Q: The target is 4a-hydroxytetrahydrobiopterin dehydratase from the Terrabacteria group: MPAPENETRLDEAALASLLSSGGGWTRIGDSLTKTYTFKGFKGAVAFVNRVADAASAANHHPDIHLEAYKTVRIVLTTHIAHGLTDADVELAGTLDAVERPTGA

The starting nanobody, numbered sequentially along its chain, is: QVQLVESGGGSVQAGGSLRLSCAASGTISSFRAMGWFRQAPGKEREGVAALFVRVGYTYYADSVKGRFTVSLDNAKNTVYLQMNSLKPEDTALYYCAAVSTFPGPLLSPSEYSYWGQGTQVTVSA

In silico complex, binder last:
């Protein structure tokens, strides 16, 4: 059976919008990356847990790097596509929404 | 324009349960996020629970986590809020909201473009 189209599909306009938004997402080769910074370690760990929950719900898992006790660097790619797909763009937007979910 | 209509509000004793429904007039696949917000008299509207429609991720305000569950029925274009173990502090006008773009903060009311008229939930001690 053919693989679902959405496993390799990429809406180029949506990717371009994400990259031009000023939200800190950068394309490096086959990946999207962004670094989030928090006031301290507990806030950073709490964000990592929200990333884990979002990734599990999406069934799409980023590399998560908790560094310098308060920074979280996220790397997104779709290995079977050898590049970016709609799953990467959707999860990137989702992670931005849960960085500070209440806006505080 | 898309319309959102809430239902299922009412009066209940503390410890009771209610299920709210939010029916959308169009397909909800056009939205990125949908959520439930509430406003008690004299307070600002606050986010209660929300979900990303396409990803399926759900998020809850700390005050309701473990007691409330948001869910989605795509076939019916309807979002639900199951509210268990209700407390007097949950008394408020509950709103359904939606947005077609990625919201900045998921539970921030200012990020949402489409709003229902609200359904009242009253919890007696």
């Amino acid at each position: 059976m053919p693989a679902p189209e959405n496993e390799t599909r990429l809406d180029e306009a949506a990717l371009a919008s994400l990259l031009s938004s000023g939200g800190g997402w950068t394309r490096i080769g086959d990946s999207l990356t962004k670094t989030y910074t928090f006031k301290g370690f507990k806030g950073a760990v709490a964000f990592v847990n929200r990333v884990a929950d979002a990734a599990s719900a999406a069934n799409h898992h980023p590399d998560i790097h908790l560094e310098a006790y308060k920074t979280v660097r996220i790397v997104l790619t779709t290995h079977i596509a050898h590049g970016l797909t709609d799953a990467d763009v959707e999860l990137a937007g989702t992670l931005d929404a849960v960085e500070r979910p209440t806006g505080a | 324009q898309v319309q959102l209509v809430e239902s299922g509000g009412g009066s209940v004793q503390a410890g009771g349960s209610l299920r709210l429904s939010c029916a959308a007039s169009g397909t909800i696949s056009s939205f990125r996020a949908m959520g439930w917000f509430r406003q008690a008299p004299g307070k600002e509207r606050e986010g209660v629970a929300a979900l990303f429609v396409r990803v399926g991720y759900t998020y809850y305000a700390d005050s309701v986590k473990g007691r409330f569950t948001v869910s989605l029925d795509n076939a019916k274009n309807t979002v639900y809020l199951q509210m268990n173990s209700l407390k007097p502090e949950d008394t408020a006008l509950y709103y359904c909201a939606a947005v077609s773009t990625f919201p900045g903060p998921l539970l921030s009311p200012s990020e949402y473009s489409y709003w229902g008229q609200g359904t009242q939930v009253t919890v007696s001690a």

A: All structures and binding effects here come from computation rather than measurement.

Q: The first step is Y57L. The binder's Tyr57, in CDR2, lies against the target's Asp53, Ala54 and Val98. Is the predicted effect on affinity positive, negative or null?

A: Negative. Leucine keeps target Asp53 and Ala54 but trades Val98 for Ala57. A broad aromatic ring probably covers this helical surface better. The starting design remains the incumbent, the best so far.

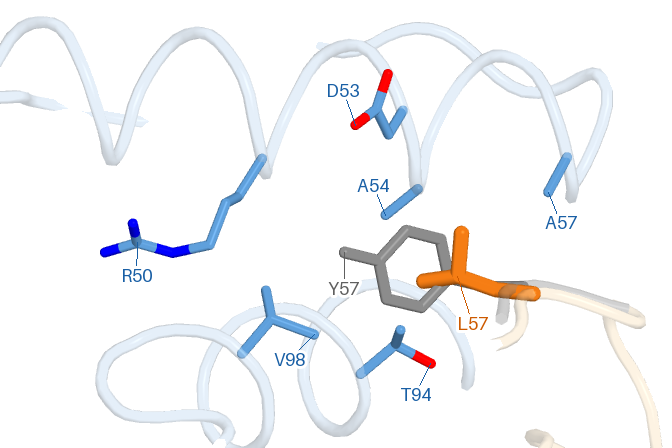
Y57L, with the old side chain gray, the new one orange, and target Arg50, Asp53, Ala54, Ala57, Thr94 and Val98 blue. Here and below, any dashes link polar atoms that lie close in one sampled model; some don't hold up in repeat predictions, and the text doesn't count them.

Q: Next come G56R and S113A. Binder Gly56 in CDR2 grazes target Ala57, while Ser113 in CDR3 has no steady contact. Is this variant predicted to bind worse than the incumbent?

A: No, they're comparable. Arginine still only grazes target Ala57 and alanine makes no lasting contact, so both seem peripheral. Neither swap is kept.

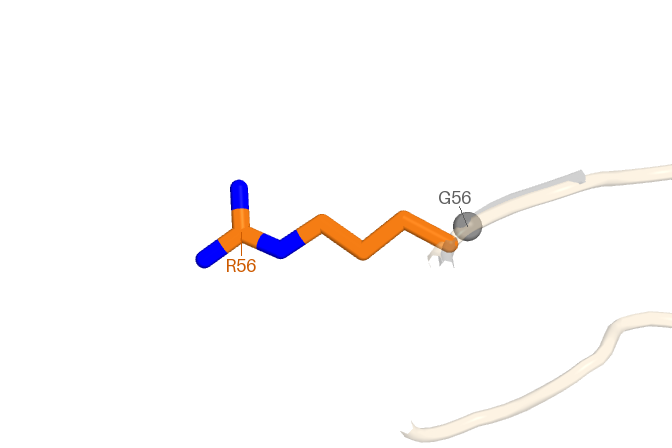
G56R, with no target residue near enough to draw.

Q: Binder Val55 in CDR2 rests on target Ala57 and Ala58. Does V55I damage predicted binding?

A: It doesn't; predicted binding improves, making this the incumbent. Isoleucine touches target Ala58 and Thr94, so its extra carbon may help it bridge two helices.

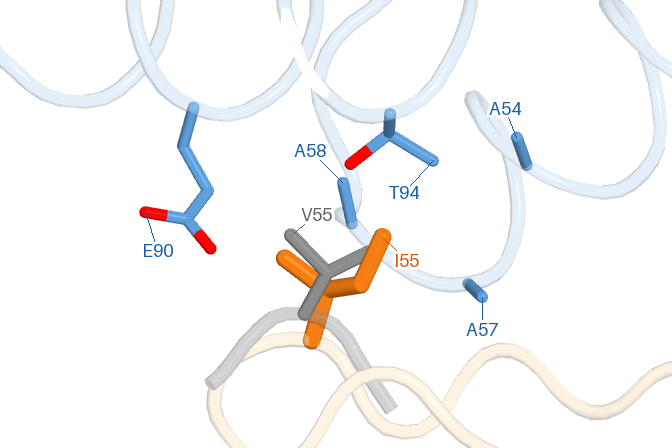
V55I beside target Ala54, Ala57, Ala58, Glu90 and Thr94.

Q: Binder Pro103 in CDR3 only brushes target Ala97. Is P103I expected to be a poorer binder than the incumbent?

A: Yes, a poorer binder, so proline stays. Isoleucine finds no steady contact, binder Arg54 and Phe102 lose their packing against target Glu90, and Phe102 also leaves target Gly93. Proline's rigid ring may hold the loop in shape.

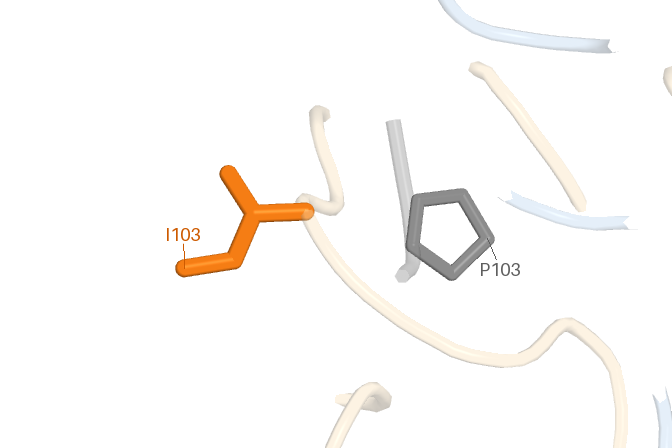
P103I, with the old binder laid onto the new pose and no target residue near enough to draw.

Q: Binder Arg54 in CDR2 packs against target Glu90 and forms a salt bridge with it. After R54E, does predicted binding go down?

A: Yes, it goes down, and the swap is dropped. Glutamate hardly reaches target Glu90, and the bridge is gone. Replacing an attraction with two neighbouring negative charges is the likely cost.

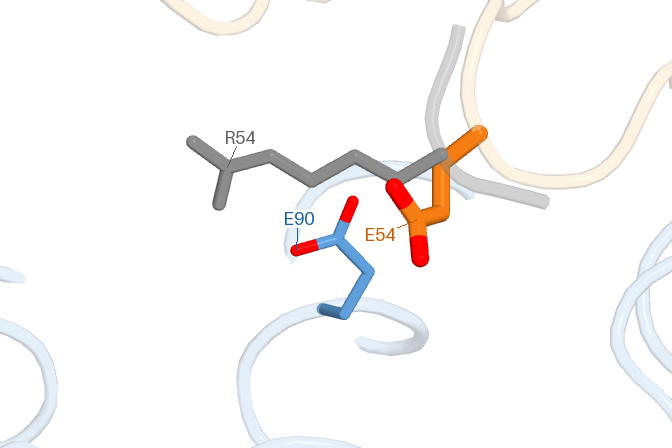
R54E beside target Glu90.

Q: This step pairs F52N with L106V. Binder Phe52 in CDR2 covers target Thr94 and Ala97. Binder Leu106 in CDR3 touches target Ala97 and makes backbone hydrogen bonds with it and Pro101. Is the variant modelled as worse at binding?

A: Yes, far worse, and the pair is discarded. Asparagine hydrogen-bonds to target Glu90 and Thr94, while valine touches target Ala97 and Pro101 but keeps only the Pro101 backbone bond. Losing aromatic packing could be costly, though this step alone cannot separate the swaps.

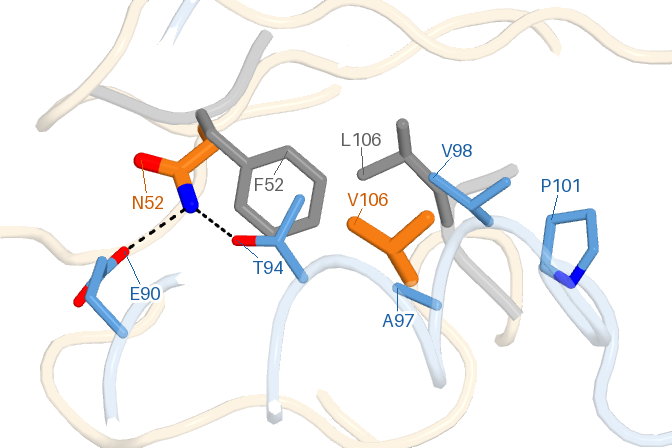
F52N and L106V with target Glu90, Thr94, Ala97, Val98 and Pro101.

Q: Binder Tyr59 in CDR2 sits against target Arg50 and Pro101. Is the computed effect of Y59R on affinity positive, negative or null?

A: Strongly negative, so tyrosine stays. Arginine merely skims target Ala97 and Glu99, and binder Leu106 loses its packing and backbone bond with Ala97. The site probably prefers a flat ring to a positive charge near target Arg50.

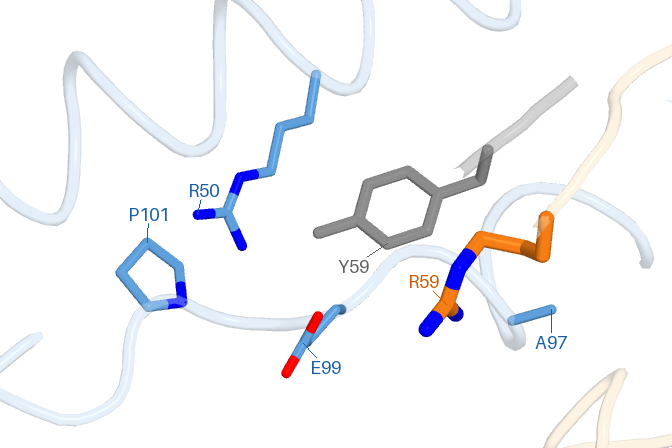
Y59R with target Arg50, Ala97, Glu99 and Pro101.

Q: G56Y with Y59M replaces that same tyrosine and the binder glycine that grazes target Ala57. Is this variant predicted to bind worse than the incumbent?

A: Yes, far worse, and neither is kept. Binder Tyr56 scarcely meets target Ala57, while methionine touches target Val98 and Pro101 but misses Arg50. That fits a need for the ring at binder position 59, although G56Y may contribute.

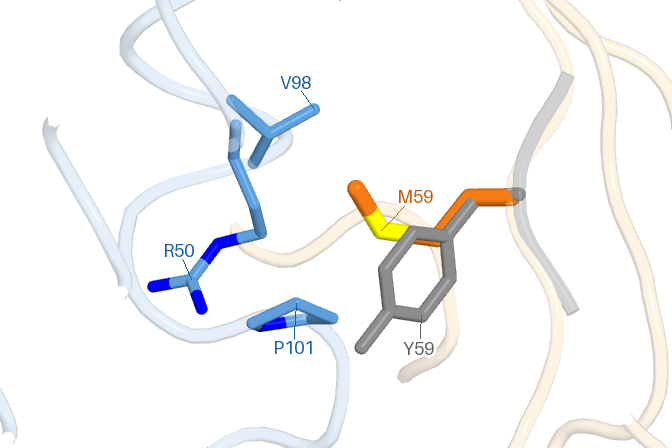
Y59M with target Arg50, Val98 and Pro101.

Q: Binder Pro105 in CDR3 nestles against Pro101 and Gly103 in a target loop. Does P105L damage predicted binding?

A: It does; predicted binding suffers badly, and the incumbent stands. No reliable bound arrangement emerges, so there are no new contacts to interpret. Leucine may be too bulky so close to that loop.

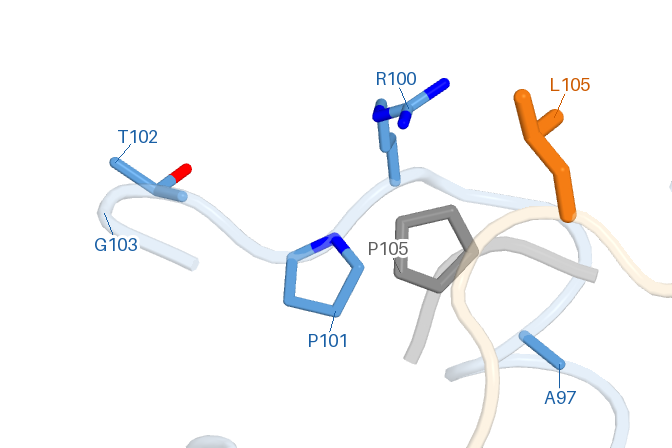
P105L with target Ala97, Arg100, Pro101, Thr102 and Gly103.

Q: Binder Arg32 in CDR1 forms a salt bridge with target Glu90. Is R32Y expected to be a poorer binder?

A: Yes, a poorer binder, so arginine stays. Tyrosine lies against target Glu90 and Gly93 and hydrogen-bonds to Thr94, while binder Arg54 loses its packing with Glu90. The new contacts apparently fail to make up for the lost charge pair.

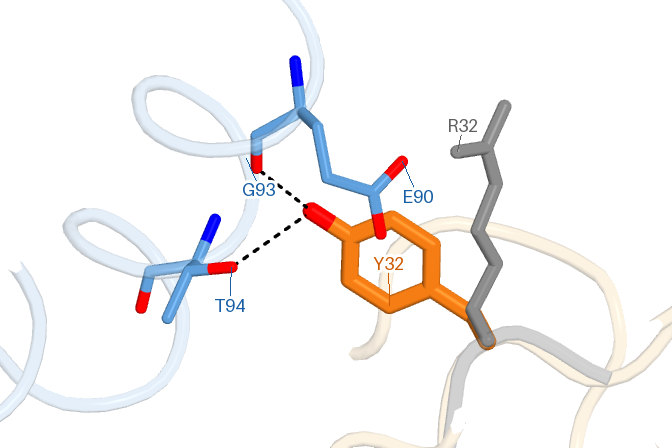
R32Y with target Glu90, Gly93 and Thr94.

Q: R32S and R54S together replace both binder arginines that pair with target Glu90. Does predicted binding go down?

A: Yes, it falls sharply, and both swaps are dropped. The binder can no longer be placed with confidence. Short, neutral serines cannot form salt bridges, which suggests that those bridges help anchor the complex.

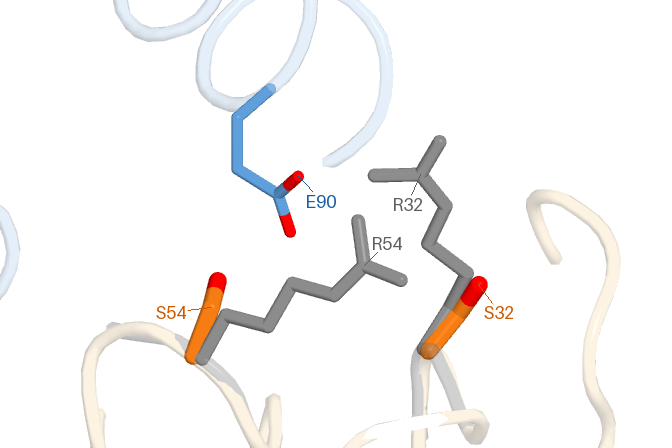
R32S and R54S near target Glu90, with the variant laid onto the earlier design's pose.

Q: Binder Ile55 spans target Ala58 and Thr94. Is I55R modelled as worse at binding than the incumbent?

A: Yes, far worse, so isoleucine stays. The bound position is too uncertain to read contacts from. A long, charged side chain probably fits poorly where the compact, nonpolar valine and isoleucine both sit.

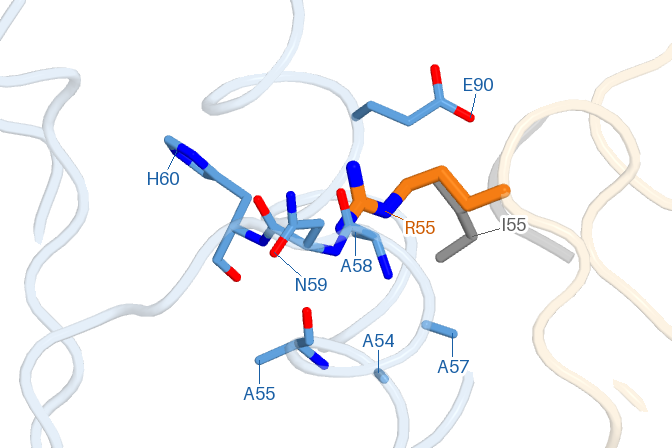
I55R laid onto the earlier design's pose, with target Ala54, Ala55, Ala57, Ala58, Asn59, His60 and Glu90.

Q: Now L106V comes alone. Binder Leu106 touches target Ala97 and has backbone bonds to it and Pro101. Is the predicted effect on affinity positive, negative or null?

A: Positive, and this becomes the incumbent. Valine keeps both bonds and packs against target Pro101 as well as Ala97, so its shorter, branched shape may fit more snugly. This also points to F52N as the source of the earlier pair's loss.

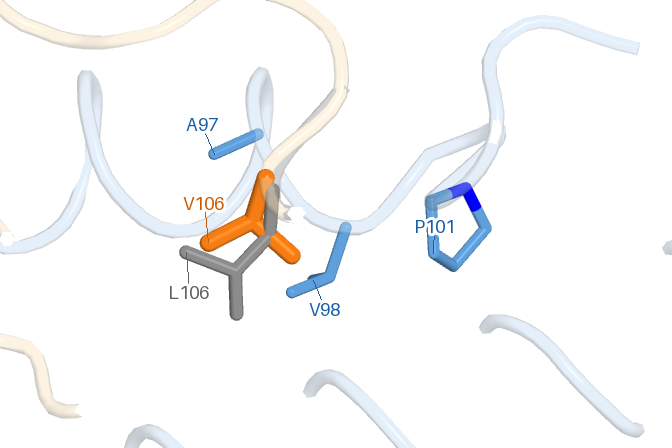
L106V with target Ala97, Val98 and Pro101.

Q: The next step combines A33V and P105A. Binder Ala33 in CDR1 has no steady contact, and binder Pro105 now lies against target Pro101, Thr102 and Gly103. Is the variant predicted to bind worse?

A: No, it's better, and both swaps join the incumbent. Valine makes no lasting contact, alanine just brushes target Ala97 and Arg100 through Gly103, and binder Pro103 settles onto Ala97. The loops may sit better, but the contacts don't clearly explain the gain, and neither swap can take sole credit.

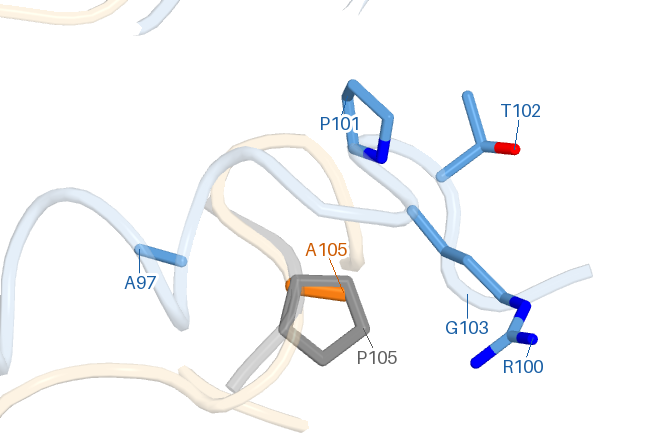
P105A with target Ala97, Arg100, Pro101, Thr102 and Gly103.

Q: Binder Phe102 in CDR3 rests on target Glu90 and Gly93. Does F102Y damage predicted binding?

A: It doesn't; predicted binding is stable, and the incumbent keeps phenylalanine. Tyrosine retains those contacts and adds target Thr94. The shared ring seems to do the work, with little benefit from the hydroxyl.

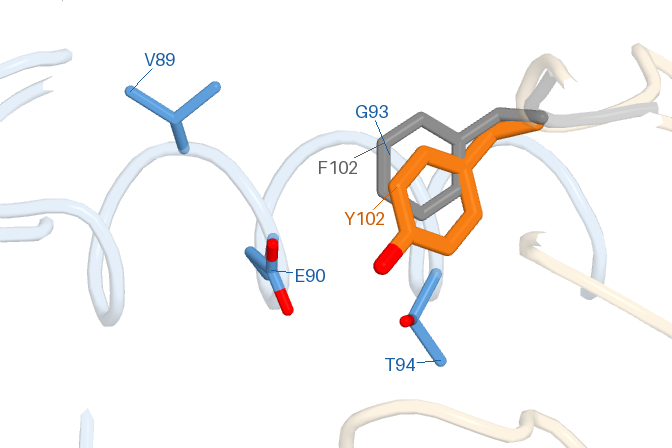
F102Y with target Val89, Glu90, Gly93 and Thr94.

Q: V99T and G104K both change the binder's CDR3, where Val99 has no steady contact and Gly104 skims target Asp96, Ala97 and Arg100. Is this expected to be a poorer binder?

A: No, an equivalent one, and neither swap is kept. Threonine makes no stable contact, and lysine only skims the same residues, forming no salt bridge with target Asp96. Neither side chain appears to engage the target much.

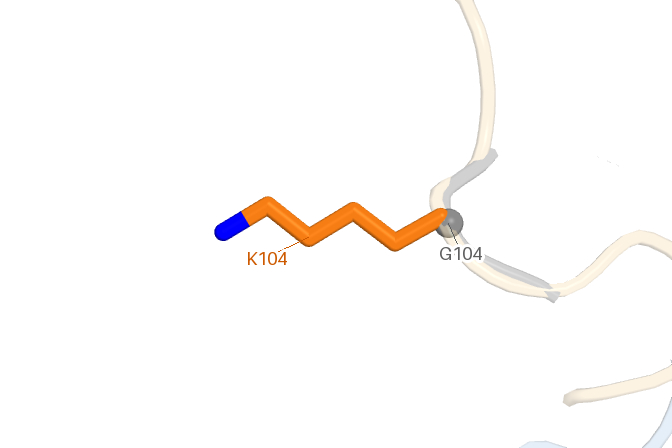
G104K, with no target residue near enough to draw.

Q: Binder Val106 now touches target Ala97, Val98 and Pro101, with backbone bonds to Ala97 and Pro101. After V106L, does predicted binding go down?

A: Yes, it goes down, so valine stays. Leucine retains only the packing and backbone bond with target Pro101. Again, the smaller side chain seems to seat the loop better.

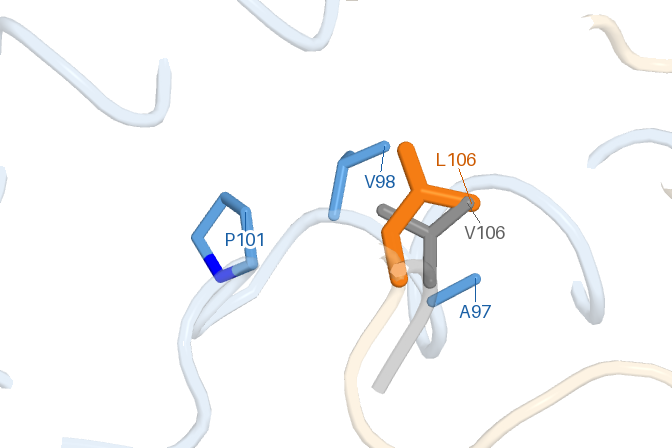
V106L with target Ala97, Val98 and Pro101.

Q: Which design is best overall?

A: The one carrying A33V, V55I, P105A and L106V. It is predicted to bind far better than the start, with a confidently modelled interface: QVQLVESGGGSVQAGGSLRLSCAASGTISSFRVMGWFRQAPGKEREGVAALFVRIGYTYYADSVKGRFTVSLDNAKNTVYLQMNSLKPEDTALYYCAAVSTFPGAVLSPSEYSYWGQGTQVTVSA

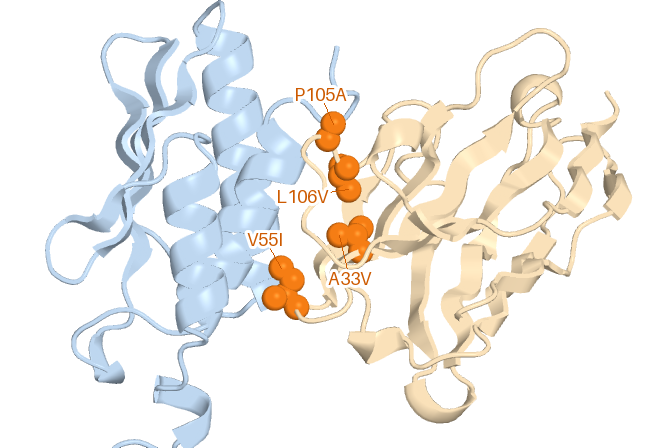
The whole final complex, with the target pale blue, the binder pale orange and side chains that differ from the start as orange spheres.

Q: What does this target want from a binder?

A: The predictions favor arginines at binder positions 32 and 54, both paired with target Glu90. Over the target's helices they favor aromatic rings, namely binder Tyr57, probably Phe52, and either phenylalanine or tyrosine at 102, along with a nonpolar Ile55. Binder Tyr59 spans target Arg50 and Pro101.

At the target's loop, they favor backbone hydrogen bonds from binder Val106 and Leu107 to target Pro101, with Val106 also bonding to target Ala97. In the binder, Pro103 appears to support CDR3's shape, and a small Ala105 does well in company with Val33.

They argue against removing either arginine, giving up the ring at 57 or 59 and probably 52, or placing arginine at 55, isoleucine at 103, or leucine at 105 or 106. Added positive charge at the binder's peripheral positions 56 and 104 brings no predicted gain in the pairs tried.